Mutations in a minibinder against a flavobacterial HEPN domain

The target was a HEPN domain-containing protein from Flavobacteriales.

Target sequence: METEAIKYFVNAAQKLDQANKELFKPEEDIVTYLVCKNSQYAIENYLKGYLLRKGIEPNEHQTIDGLYEQCKIINKDFEKVDLSEFNCKSSLDLDSKYCNNVSKVNKCFDAADSLDTFLRQQKII

Starting binder sequence: NKKKRSEKNIKLIEEIAEVLDLIYEGYVQGDKEAAEILGISKEEADEKLDVLEKVFAALANDEEIEDEEILMALQIILTILGTNIRYNQKKRQ

Here is the predicted structure of the unmutated complex.
């Protein structure tokens, strides 16, 4: 259980790092879909890792909103993490109009990054 | 399921290799940027190398590894990913 939870956290951090590296490119070279997708995976895996560490098996069909609500029920400090500007909803079949420009995908990354920052500040990871 | 274990081991091997490369660059080869990214003492780097090299070798040779050693390696990877993310963000700003 502890090893499995930390694997979720590592997967999340890797995707966050990949999204960050993509945003470092010149704007014309940024593949905005990859930033959005990687940020989404990071958020999902951070939340799932937290739930698993708390003994709650995450459902692979849960939305980010559902996972976030579960985390807030367990630990009210999660309300400090603002995911409201994350508009990159989970879908592998992408009509990704929410992820169609650099400004929007920066907000997706910022939401994922705020979650990483929160988890490290709380010494959860 | 041997295939899924092999795929997990390959991913972990690659993750460890990336972190080992960064530590070697910063603390063995003297690359100043790599050392700045890591932001740790030489002693801390040596301790992390000991853990990562042991786990890497065991995984590469398909040897048994205790869960505690895997956990230590994963924790090091998670920490180093964090320092890398923060460093790259400062560089962008």
């Amino acid at each position: 259980m502890e090893t499995e939870a930390i694997k979720y956290f590592v997967n999340a951090a890797q995707k966050l790092d990949q999204a960050n590296k993509e945003l470092f490119k010149p704007e014309e070279d940024i593949v905005t879909y990859l930033v959005c997708k990687n940020s989404q995976y990071a958020i999902e895996n951070y939340l799932k890792g937290y739930l698993l560490r708390k003994g709650i098996e995450p459902n692979e069909h849960q939305t980010i909103d559902g996972l976030y609500e579960q985390c807030k029920i367990i630990n009210k400090d999660f309300e400090k993490v603002d995911l409201s500007e994350f508009n990159c909803k989970s879908s592998l079949d992408l009509d990704s109009k929410y992820c169609n420009n650099v400004s929007k995908v920066n907000k997706c990354f910022d939401a994922a990054d705020s979650l990483d920052t929160f988890l490290r500040q709380q010494k959860i990871i | 399921n041997k295939k899924k274990r092999s795929e997990k081991n390959i991913k972990l091997i690659e993750e460890i290799a990336e972190v080992l490369d960064l530590i070697y660059e910063g603390y063995v080869q003297g690359d100043k940027e790599a050392a700045e990214i890591l932001g740790i003492s030489k002693e801390e780097a040596d301790e992390k190398l000991d853990v990562l090299e042991k786990v890497f070798a065991a995984l590469a040779n398909d040897e048994e590894i205790e869960d505690e050693e895997i956990l230590m390696a994963l924790q090091i990877i998670l920490t180093i990913l964090g320092t890398n993310i923060r460093y790259n963000q400062k560089k962008r700003q």

Every structure and outcome here came from computational prediction, with nothing measured in the laboratory.

1. The binder mutation I85V was disfavored by the calculation. In the fourth helix, I85 had rested against target L16 and D17, and with valine the complex could not be modelled reliably. Valine is one carbon shorter, which suggests that this site needed the full reach of isoleucine.

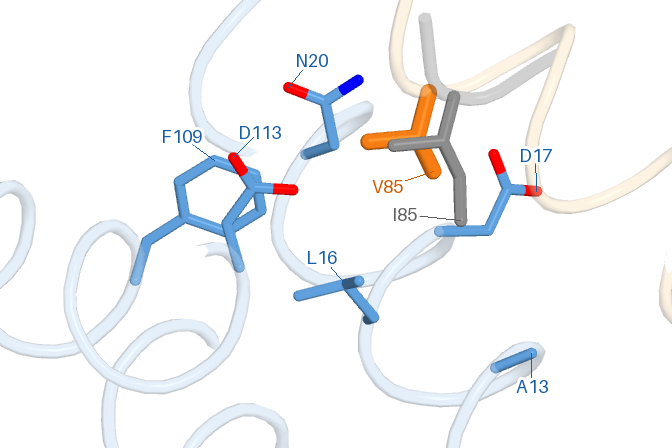
I85V near target L16, D17 and N20, with the old side chain in gray, the new one in orange and target residues in blue. Each close-up shows one of several predicted models, with close polar atoms joined by dashes; the text follows the consensus of the predictions, so the two can differ.

2. G82S and R92W together were strongly disfavored. Binder G82 had only grazed target R120, while R92 had hydrogen-bonded to target N20 and lain against L23 and F24. The new design had no dependable placement. Crowding at position 82 or the loss of arginine's polar tip could have been responsible.

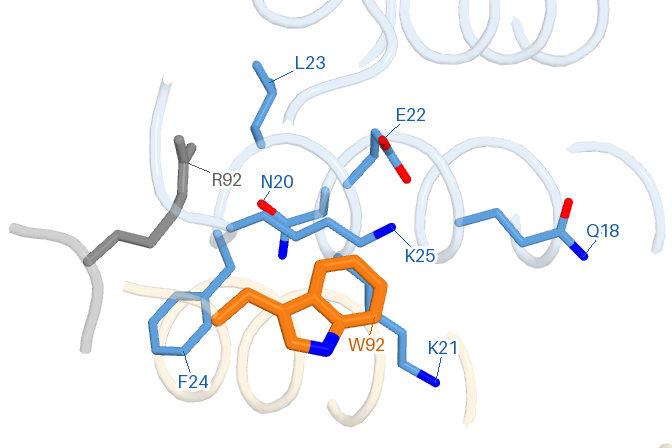
R92W overlaid on the earlier design's pose, near target N20, L23 and F24.

3. The calculation strongly disfavored D67T, L74F and R86S in combination. Binder D67 had no lasting contact, but L74 had nestled among target I6, K7 and V10, and R86 had formed salt bridges with target D113 and D116 and a hydrogen bond to T117. No reliable complex emerged. Serine cannot replace that charge pairing, and phenylalanine may have been too bulky, though neither effect was isolated.

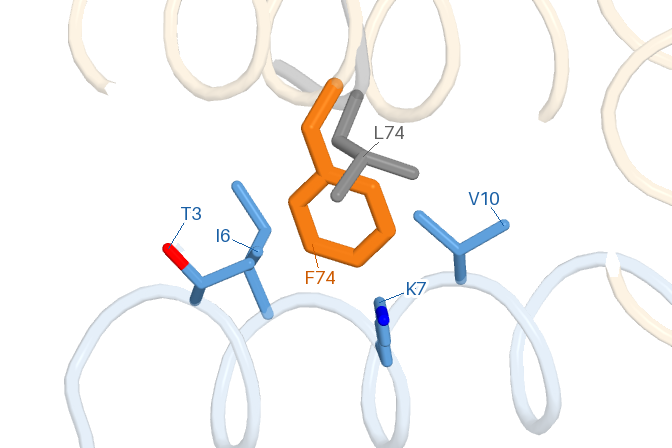
L74F overlaid on the earlier design's pose, near target I6, K7 and V10.

4. Q75D was disfavored. Binder Q75 had leaned on target I6, and the aspartate design could not be placed with confidence. A shorter, charged side chain was probably a poor neighbor for this hydrophobic residue.

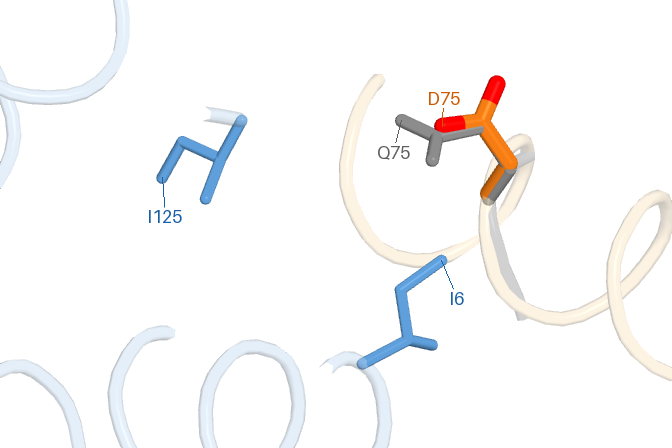
Q75D near target I6 and I125.

5. The pair L71V and L81H was favored, giving the best design so far. At binder position 71, contact shifted from target E2 and I6 to T3. H81 kept leucine's contacts with target A13, Q14 and D17 and added a hydrogen bond to D17, a plausible source of the gain, although the mutations came together. Elsewhere, binder E15 lost its hydrogen bond to target Q14, and binder L74 and Q89 lost contact with target K7 and F109, respectively.

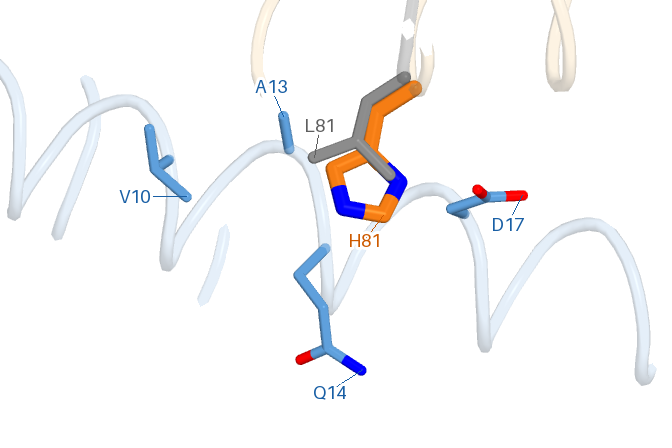
L81H near target A13, Q14 and D17.

6. Q89H left the calculation essentially indifferent and was not kept. Binder Q89 had hydrogen-bonded to target D113, whereas histidine merely brushed N20, F109 and D113. That bond therefore appeared dispensable.

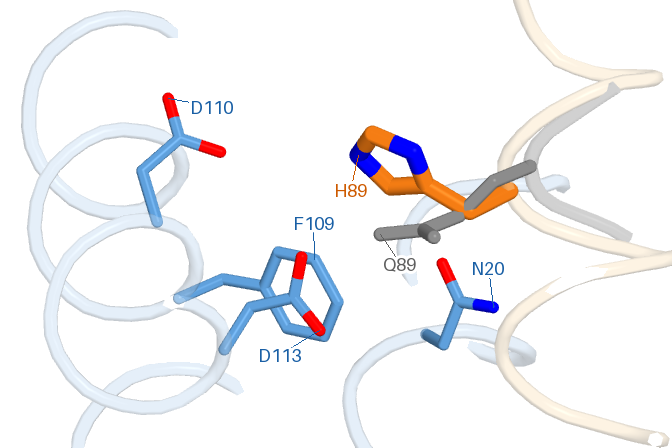
Q89H near target N20, F109 and D113.

7. Combining Q89F, K91E and R92L was strongly disfavored and left the binder's position uncertain. Binder Q89 had bonded to target D113, K91 had skimmed target F24, and R92 had touched F24 while bonding to N20. Phenylalanine and leucine cannot make those side-chain hydrogen bonds, and the loss of positive charge near acidic D113 may also have counted.

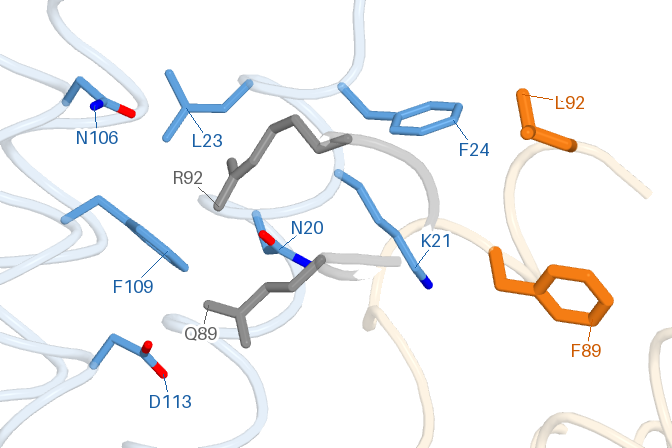
R92L and Q89F overlaid on the earlier design's pose, near target N20, F24, F109 and D113.

8. E15Q, in the first helix, was strongly favored by the calculation and was carried into the best design so far. Binder E15 had made only glancing contact with target V10 and Q14, whereas Q15 hydrogen-bonded to target N11 and Q14. A neutral amide can both donate and accept hydrogen bonds, which probably suited these target amides better than a carboxylate. Binder E18 also gained a bond to target Q14, and binder I77 settled against target V10.

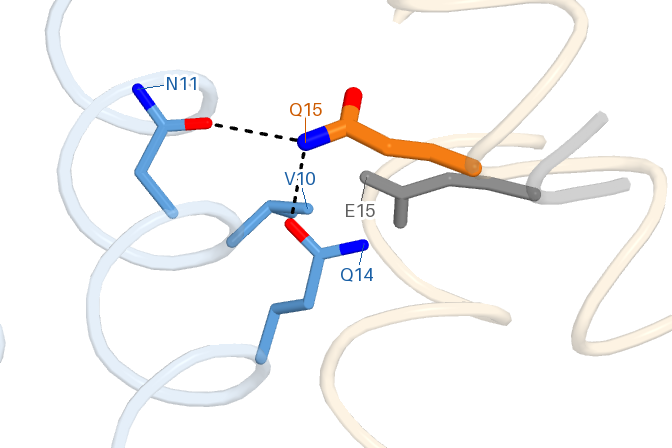
E15Q near target V10, N11 and Q14.

9. N88M was disfavored. Binder N88 had lain against target F24, and methionine kept that contact while also reaching K21. The contacts did not explain the decline.

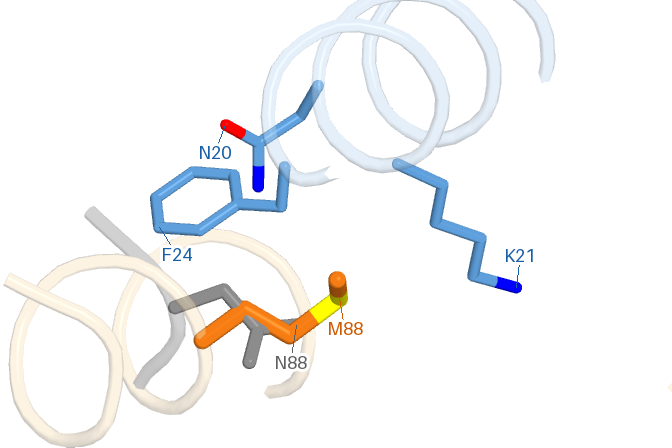
N88M near target N20, K21 and F24.

10. The calculation disfavored E18K. Binder E18 had hydrogen-bonded to target Q14, but lysine found no stable partner, and the bond between binder Q15 and target N11 also disappeared. The glutamate seemed to support a shared polar network.

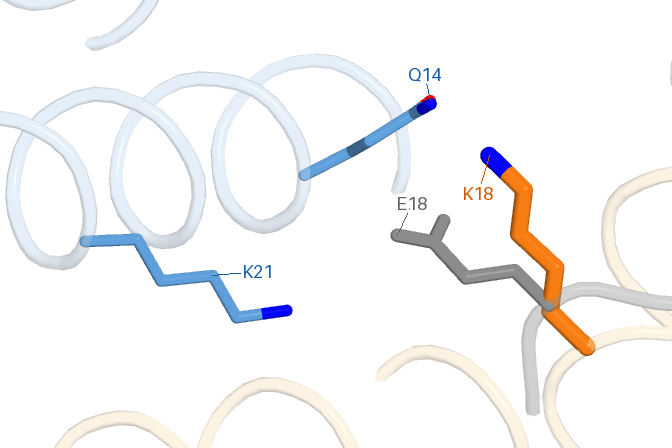
E18K near target Q14 and K21.

11. A design carrying Q15E, V19I and H81L was strongly disfavored. Binder position 19 stayed clear of the target, and the other mutations restored starting residues. E15 lacked glutamine's bonds to target N11 and Q14, while L81 kept histidine's packing without its bond to target D17. Binder K11 and E18 lost their hydrogen bonds too, and V71 left target I6. A new backbone hydrogen bond between binder I85 and target N20 evidently did not compensate.

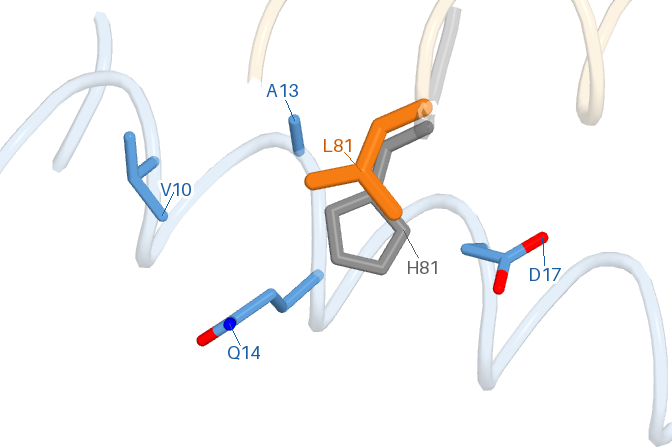
H81L near target A13, Q14 and D17.

12. Q15E, V71L and I80P were strongly disfavored as a set, with no trustworthy complex predicted. Binder Q15 had bonded to target N11 and Q14, V71 had touched target T3 and I6, and I80 had no persistent contact. Besides the loss of the useful amide, proline may have distorted the fourth helix, since it lacks the backbone NH that helical bonding requires.

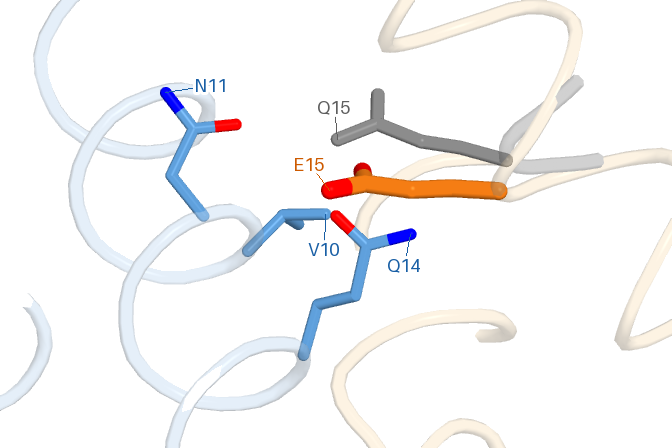
Q15E overlaid on the earlier design's pose, near target V10, N11 and Q14.

13. H81E was strongly disfavored by the calculation. Glutamate still lay against target A13, Q14 and D17, but histidine's hydrogen bond to D17 gave way to a close approach of negative charges. Binder N84 also stopped resting against D17, while binder Q15 gained packing with target Q14. Repulsion was the likely cause.

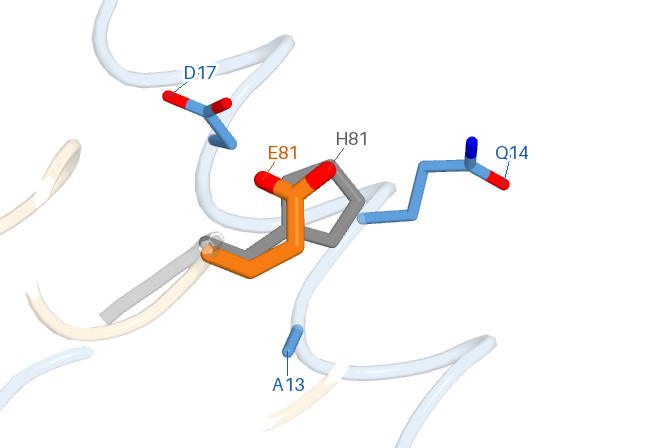
H81E near target A13, Q14 and D17.

14. The calculation strongly disfavored E18W, K91Q and R92Q together. Binder W18 only grazed target D17 in place of glutamate's bond to Q14, and Q91 lost lysine's contact with target F24. Q92 still touched F24 but lacked arginine's bond to target N20, salt bridge with D110 and contact with F109. Binder K11 and Q15 also let go of target N11, and I77 of V10. With both ends of the interface affected, no single mutation could be blamed.

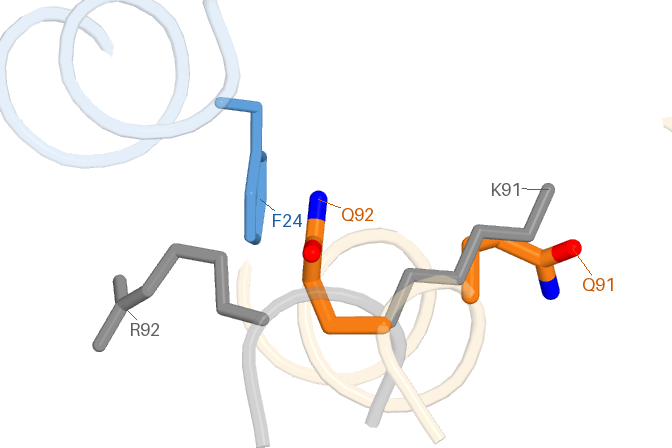
R92Q and K91Q near target F24, with the old binder overlaid on the new pose.

15. I85T was strongly disfavored. Binder I85 had been seated against target L16 and D17, and the threonine design had no reliable placement. Threonine resembles valine in size but carries a hydroxyl, so the two results suggested a need for both length and hydrophobicity.

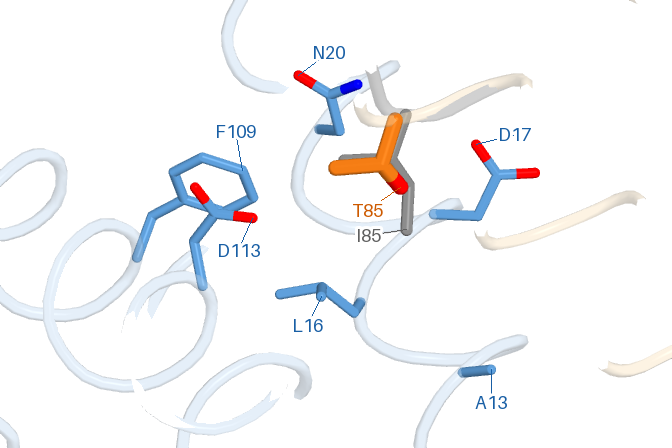
I85T near target L16, D17 and N20.

16. L74M, L78Y and R86V were jointly disfavored by a wide margin, and the complex became uncertain. Binder L74 had touched target I6, K7 and V10, while L78 had fitted against target F9, V10 and I125, with a backbone hydrogen bond to R120. Tyrosine may have overfilled that site. Valine removed binder R86's salt bridges with target D113 and D116, a loss perhaps outweighing any relief of repulsion from R120.

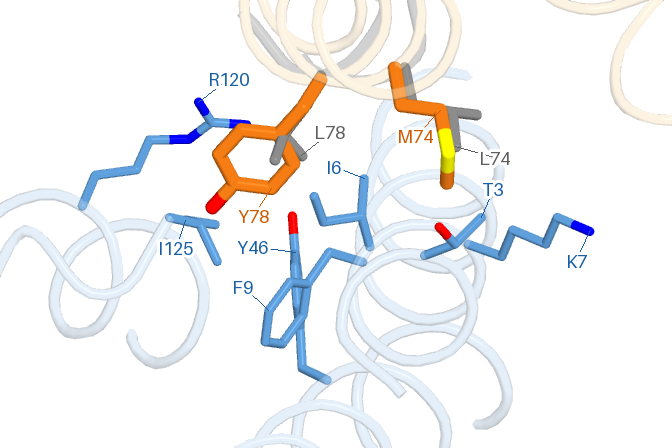
L78Y and L74M overlaid on the earlier design's pose, near target I6, K7, F9, R120 and I125.

17. K91I was neither favored nor disfavored, and the best design so far stood. Both lysine and isoleucine lay against target F24, suggesting that this contact relied on hydrocarbon and did not need a charge.

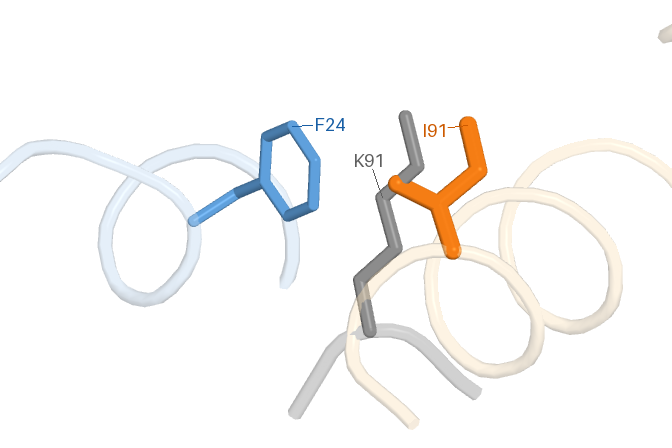
K91I beside target F24.

18. N61D, I70L and N88M together were favored by the calculation and were all carried forward. Binder position 61, in the third helix, had no lasting target contact before or after. L70 rested against target T3, which isoleucine had only brushed, and M88 again added target K21 to the contact with F24. Because N88M alone had been disfavored on the same background, the gain probably came from the other mutations or from the combination.

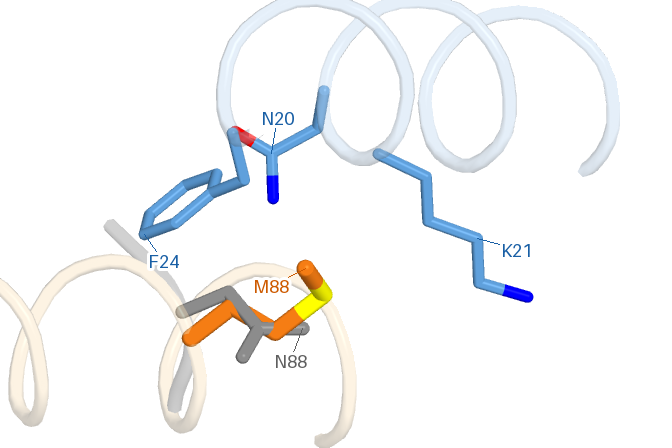
N88M near target N20, K21 and F24.

19. K11R made no appreciable difference to the calculation and was not retained. Binder K11 had hydrogen-bonded to target N11, whereas arginine bonded to target Y41, apparently an even exchange.

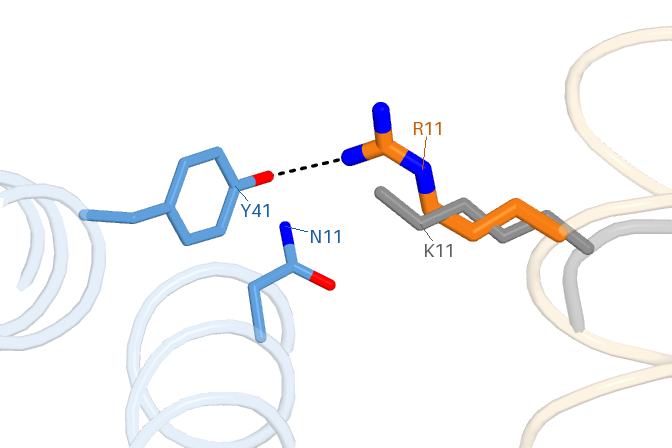
K11R near target N11 and Y41.

The best design overall was design 18, which carried E15Q, N61D, I70L, L71V, L81H and N88M. It was strongly favored over the starting binder, and its interface was predicted with confidence.

Final binder sequence: NKKKRSEKNIKLIEQIAEVLDLIYEGYVQGDKEAAEILGISKEEADEKLDVLEKVFAALADDEEIEDEELVMALQIILTIHGTNIRYMQKKRQ

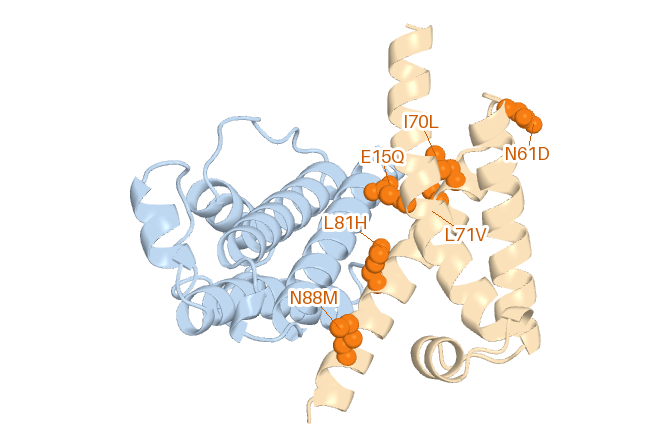
The final complex, with the target in pale blue, the binder in pale orange and side chains differing from the start as orange spheres.

Against this target, the predictions favored a fourth helix with closely fitted aliphatic side chains: L74 against target I6 and V10, L78 against target F9, V10 and I125, and I85 against target L16 and D17. The evidence was most direct for I85, since positions 74 and 78 were changed only in combinations. Target D17 was best met by the hydrogen-bonding binder residues H81 and N84, and target D113 and D116 by the positive charge of binder R86. In the first helix, the predictions favored a neutral amide at position 15 for target N11 and Q14, supported by glutamate at 18. Binder positions 11, 89 and 91 tolerated the single substitutions tried.

The calculation disfavored shorter side chains at binder position 85, negative charge at 15, 75 or 81, and lysine at 18. Every design that replaced binder R86 or R92, or put proline in the fourth helix, was also strongly disfavored, although always with other mutations present. Added contact alone, as with methionine at 88, did not guarantee a better prediction.